Biochemist: A tryptophan stands out on one helix of this site in the recombinase NinB. What is set against it?

The target sequence is MAEHLKVKDMIVLKWNLTKDNLANLTTKLRSLDWTKHWRVTVVESKANRSLEQNLRLWELYTSIGNHLGIEKDKIHDLMGYKFLRYQTEIAGMPVELVKSTTKLDTQAMSEYQHQVEIWAQTMGWEWDL

The starting minibinder is MSNKEILISIARDYLMDLATSYIKLDDSDGDGDGDEEVEEFKKVILEEMKKLMKLIKEIEKQQ

Backbone model:
Amino acid sequence: MAEHLKVKDMIVLKWNLTKDNLANLTTKLRSLDWTKHWRVTVVESKANRSLEQNLRLWELYTSIGNHLGIEKDKIHDLMGYKFLRYQTEIAGMPVELVKSTTKLDTQAMSEYQHQVEIWAQTMGWEWDL
Amino acid sequence: MSNKEILISIARDYLMDLATSYIKLDDSDGDGDGDEEVEEFKKVILEEMKKLMKLIKEIEKQQ
Repeated sequence: MAEHLKVKDMIVLKWNLTKDNLANLTTKLRSLDWTKHWRVTVVESKANRSLEQNLRLWELYTSIGNHLGIEKDKIHDLMGYKFLRYQTEIAGMPVELVKSTTKLDTQAMSEYQHQVEIWAQTMGWEWDL
Repeated sequence: MSNKEILISIARDYLMDLATSYIKLDDSDGDGDGDEEVEEFKKVILEEMKKLMKLIKEIEKQQ
């Protein structure tokens, strides 16, 4: 999906690149004004998405908490207990612990938030308009 | 099940796993030499179990 940010005296094209939309990006780049010099920056989407995802996560917890009558910190704990379990070993014994959300990469965070949303919907929750 | 019961069940499920882990670690220390790593982790498990029991009680009181 194309996203245009316009700051005074500047035009910035942002493109969420996928394998499926690469040809569309190429077409868009050909349509630029070639009397100007352009700079293209390609970054792994994790940097900005990680910050946005964390803010969205706490908005999600708050929204669910308002629906269920439970504080967002308790929602945070419960969702971790439900969806972020992992097995490790202590002295050769397998034990299950809960992974911190700060240890999730961008993809794992997206999957986790989706799991939480799906579960919350089974509880009658939906995003507020 | 009510929403309250569902929330409590999430916490209880993890609490039971922690209790099982504690029992297994305690049983595996049968020679009594008191492995320091095992004893420290047993303490961590107990503290987490106390946190979970407190959370369950707090959820029970909210409705």

Structural biologist: Two helices. From the first, the binder's L7 and I10 meet that tryptophan, the target's W119, while the second runs past the target's K74, L78 and Y81. The binder also reaches a stretch of strands. Every site residue on the target is numbered 68 or higher; lower numbers and all substitutions belong to the binder. The structures and outcomes here are a model's predictions, plausible but unverified by measurement.

Biochemist: What does I59W do?

Structural biologist: It scores far below the starting design. I59, on the second helix, rests against the target's L78. With tryptophan there, the model finds no reliable placement for the binder, perhaps because the rigid double ring needs more room than is available.

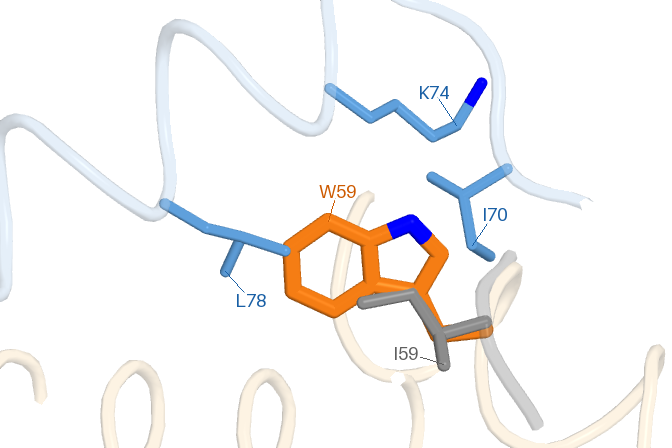
I59W laid onto the earlier pose near I70, K74 and L78, with the old side chain gray, the new one orange and target residues blue. Here and below, any dashes link polar atoms that lie close in one sampled model; the text counts only contacts that most of the models share.

Biochemist: And I6V, on the first helix?

Structural biologist: Computed binding is essentially unchanged. Valine touches the target's M123 just as isoleucine does, so the extra carbon seems dispensable. With no gain, the start remains the incumbent, the best design so far.

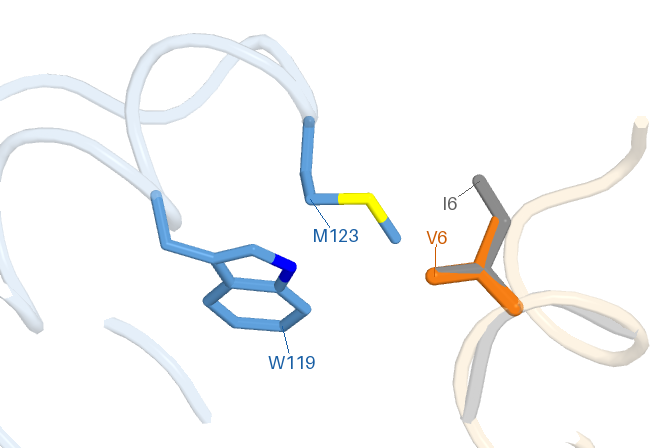
I6V beside the target's W119 and M123.

Biochemist: How does Y14H fare?

Structural biologist: Computed binding goes down sharply. Y14, midway along the first helix, lies against the target's Y81, R85 and V98, bridging its helix and strands. Histidine leaves the binding pose uncertain; its smaller, more polar ring may cover that surface poorly.

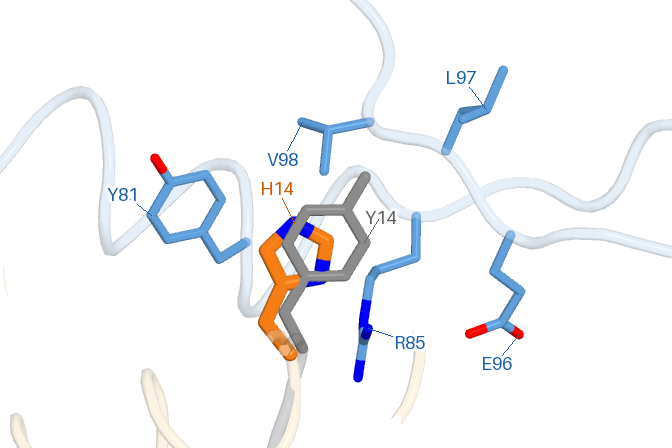
Y14H laid onto the earlier pose near the target's Y81, R85 and V98.

Biochemist: What about E37S?

Structural biologist: That variant scores below the incumbent. E37, on the second helix, only grazes the target's A91, and serine makes no lasting contact. So faint a touch hardly explains the drop, though serine is also generally less favorable in a helix.

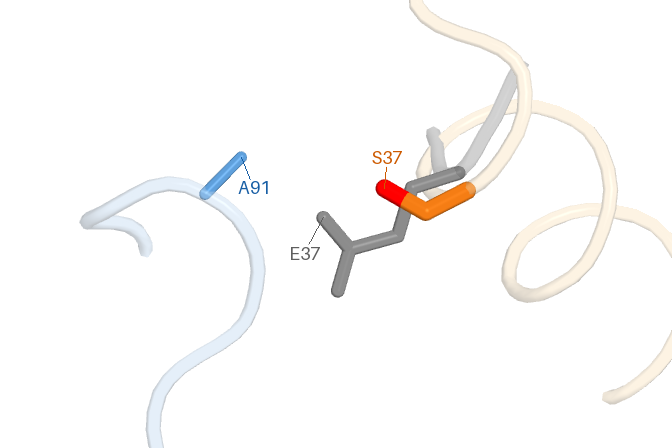
E37S beside the target's A91.

Biochemist: Suppose L7R/Y14F go in together.

Structural biologist: The pair scores far below the incumbent. L7 normally nestles among the target's I70, L78 and W119, and the variant has no dependable pose. Arginine would bring a charge into that greasy patch, while phenylalanine removes Y14's hydroxyl. Either could be responsible.

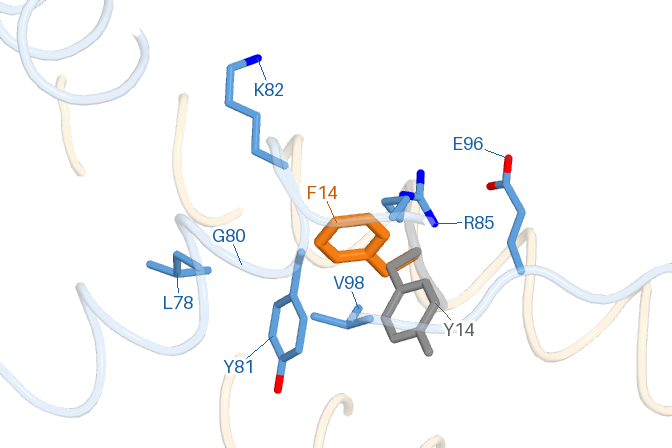
Y14F laid onto the earlier pose near the target's Y81, R85 and V98.

Biochemist: Where does I6L land?

Structural biologist: Far below the incumbent. Where isoleucine and valine both meet the target's M123, leucine yields no trustworthy complex. Those two branch at the beta carbon and leucine branches one atom farther out, so I infer that shape matters here beyond simple hydrophobicity.

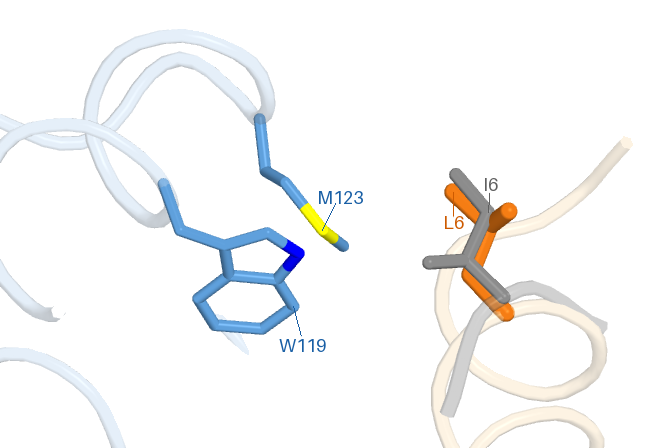
I6L with the target's W119 and M123.

Biochemist: What happens with F41H?

Structural biologist: Computed binding goes down. From the second helix, F41 covers I90, V95 and L97 on the target's strands. Histidine keeps I90 and L97 but loses V95. A nonpolar ring probably suits these three aliphatic side chains better than a smaller, polar one.

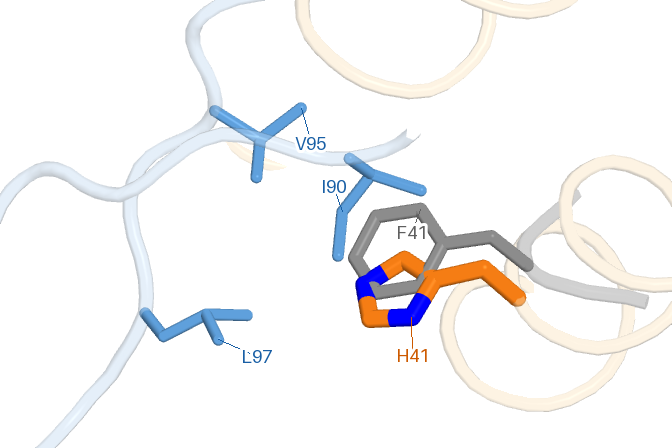
F41H against the target's I90, V95 and L97.

Biochemist: And the combination Y14W/E48L?

Structural biologist: It brings computed binding down steeply. E48, on the second helix, just brushes the target's Y81, which Y14 also contacts. With both replaced, the model cannot settle on an arrangement. Tryptophan may crowd the space around Y81, but leucine's share cannot be separated out.

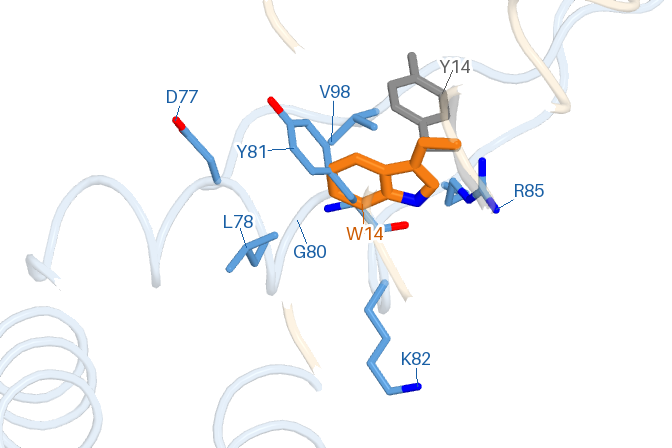
Y14W laid onto the earlier pose near the target's Y81, K82, R85 and V98.

Biochemist: What comes of E58W/Q62E, near the binder's C terminus?

Structural biologist: The variant scores below the incumbent. E58 lies along the target's K74 and forms a salt bridge with it; tryptophan touches K74 and I70 but cannot pair with the charge. In the tail, Q62 skims the target's G69, I70 and K74, whereas glutamate holds no contact. Losing the salt bridge is a plausible cause, though both substitutions may contribute.

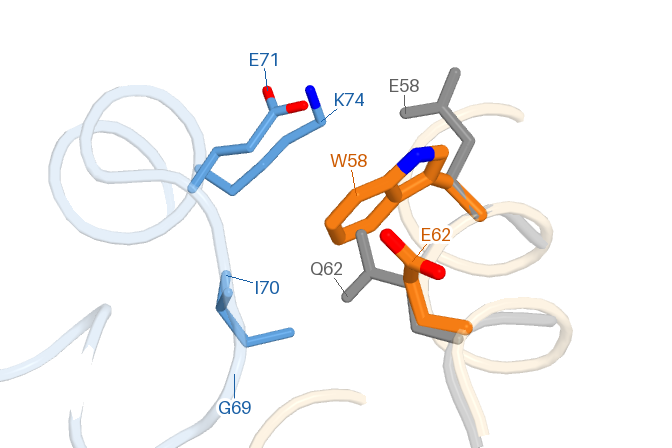
E58W/Q62E beside the target's G69, I70, E71 and K74.

Biochemist: What does D17S give?

Structural biologist: Computed binding goes up, and this variant becomes the incumbent. D17, on the first helix, forms a salt bridge with the target's R85 but also sits close to the negatively charged E96. Serine gives up the bridge and hydrogen-bonds to E96. Turning a repulsion into a hydrogen bond apparently outweighs the lost charge pair. Farther away, the binder's Q62 gains a hydrogen bond to the target's E71.

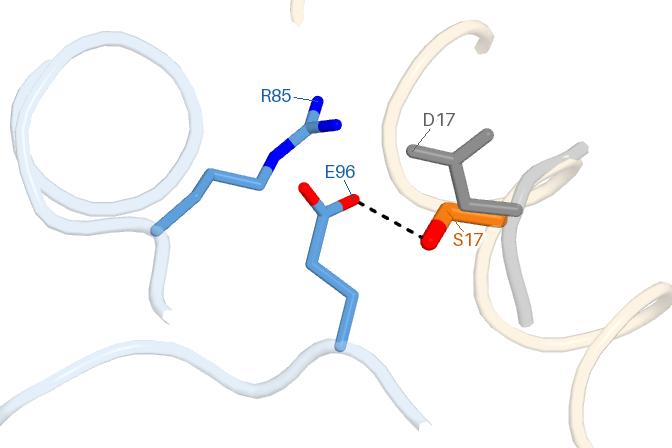
D17S with the target's R85 and E96.

Biochemist: With S17 carried forward, how does D27I do?

Structural biologist: It scores far below the new incumbent. D27, late in the first helix, has no regular partner on the target. Isoleucine meets the target's Y81, K82 and R85, while the binder's I59 loses L78 and its Q62 loses E71. Those three new partners normally face an earlier part of the helix, which suggests that the binder has shifted. New contacts can come at the expense of the overall fit.

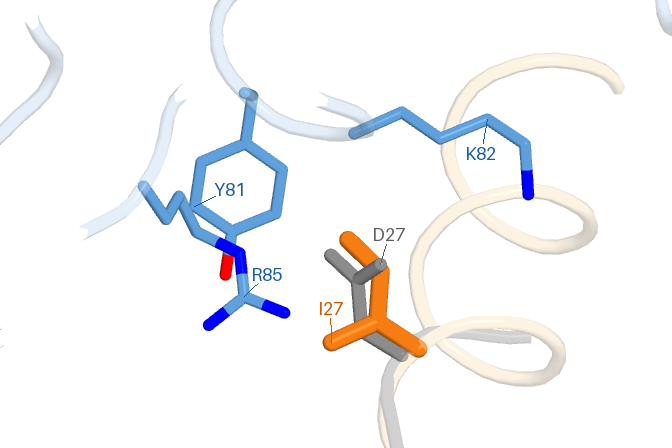
D27I near the target's Y81, K82 and R85, with the old binder laid onto the new pose.

Biochemist: What about I10T/V38M?

Structural biologist: Computed binding goes a long way down. I10 sits among the target's L78, K82 and W119, while V38, on the second helix, has only a glancing contact with A91. The variant has no well-defined pose. I suspect threonine's hydroxyl in a largely nonpolar spot, but methionine is not examined alone.

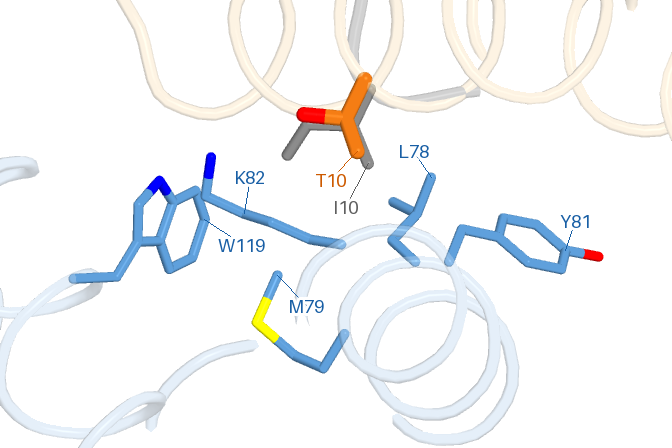
I10T laid onto the earlier pose near the target's L78, K82 and W119.

Biochemist: And Y14V?

Structural biologist: It scores far below the incumbent. Tyrosine's contacts with the target's Y81, R85 and V98 give way to an unresolved pose. Valine is hydrophobic, but presumably too short to span them.

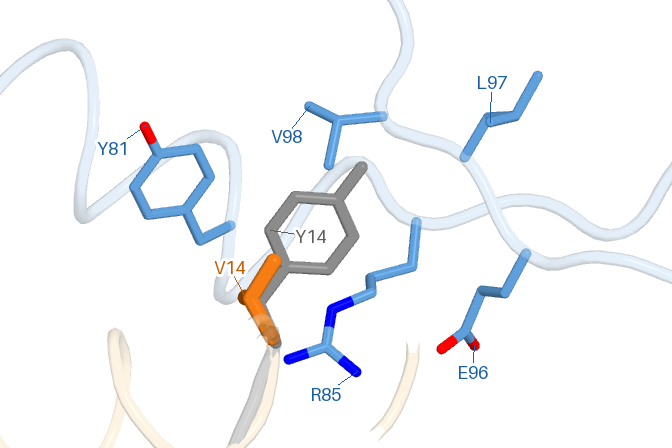
Y14V laid onto the earlier pose near the target's Y81, R85 and V98.

Biochemist: How does E37M/L55Y turn out, both on the second helix?

Structural biologist: Down goes computed binding, by a wide margin. In the incumbent, E37 leans on the target's I90 and L55 on its K74. The model cannot place the variant with any certainty. Tyrosine might be too bulky against the target's helix, and E37 has already proved sensitive to serine, so neither substitution can be singled out.

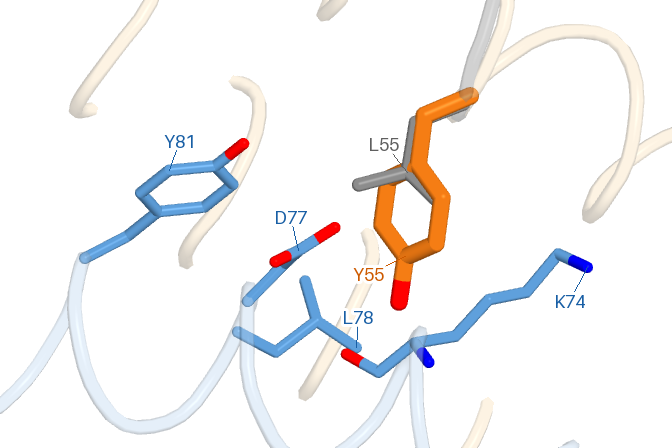
L55Y laid onto the earlier pose near the target's K74, D77, L78 and Y81.

Biochemist: What is the result for Y14I?

Structural biologist: It too scores far below the incumbent, again without a credible pose. Isoleucine is longer than valine but offers the target's Y81 and R85 no flat ring. Since histidine also fares badly on its own, tyrosine's particular reach and shape seem to matter. Whether its hydroxyl does remains open, because phenylalanine appears only alongside L7R.

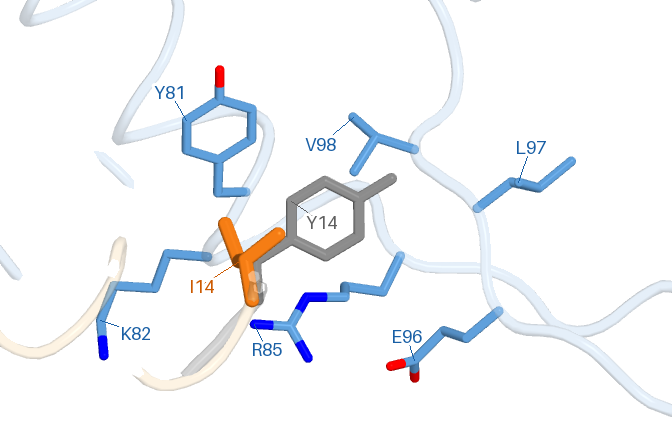
Y14I laid onto the earlier pose near the target's Y81, R85 and V98.

Biochemist: And K24N/Q62M?

Structural biologist: This pair scores above the incumbent and replaces it. On the first helix, asparagine keeps lysine's contact with the target's M93. In the tail, methionine trades glutamine's hydrogen bond to E71 for contact with the target's I70, while the binder's L7 loses its own contact with I70. A flexible, nonpolar side chain plausibly suits that isoleucine, but the gain belongs to the two substitutions together.

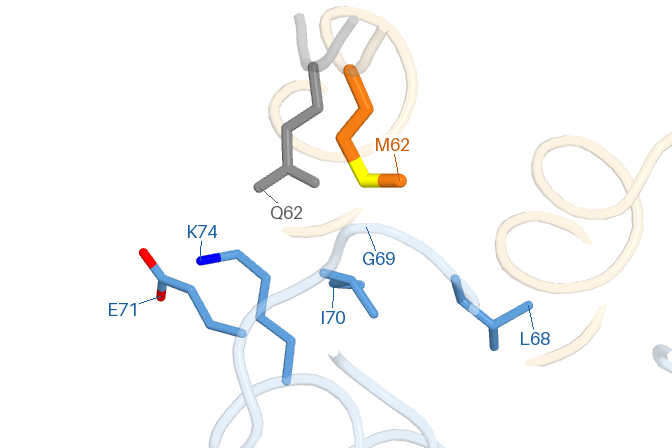
Q62M beside the target's L68, G69, I70, E71 and K74.

Biochemist: Which design comes out best overall?

Structural biologist: That one, carrying D17S/K24N/Q62M. It scores far above the start, and its interface is predicted with confidence.

Its sequence is MSNKEILISIARDYLMSLATSYINLDDSDGDGDGDEEVEEFKKVILEEMKKLMKLIKEIEKMQ

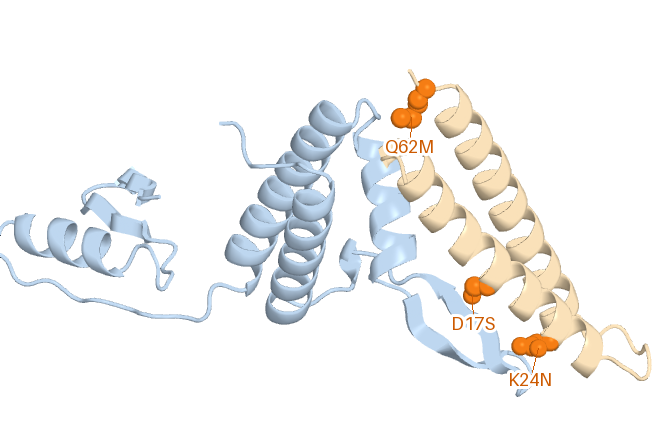
The whole final complex, with the target pale blue, the binder pale orange and side chains that differ from the start as orange spheres.

Biochemist: So what does this target want from a binder?

Structural biologist: The predictions favor well-fitted nonpolar side chains against its helices: the binder's L7 and I10 on the target's L78 and W119, L55 and I59 on L78, and isoleucine or valine at position 6 on M123. They favor tyrosine at 14, across the target's Y81, R85 and V98, and phenylalanine at 41, over I90 and L97.

Among polar contacts, the best design keeps salt bridges from its D13 to the target's R85 and from its E58 to K74. At 17, the predictions prefer a small, neutral hydrogen-bond donor facing the target's E96. They also favor keeping E37, and taking N24 and M62 as a pair.

They argue against replacing Y14, and against leucine at 6, aspartate at 17, isoleucine at 27, histidine at 41 and tryptophan at 59. Polar residues at 7 or 10 and large rings at 55 or 58 look risky too, though that evidence comes only from paired substitutions.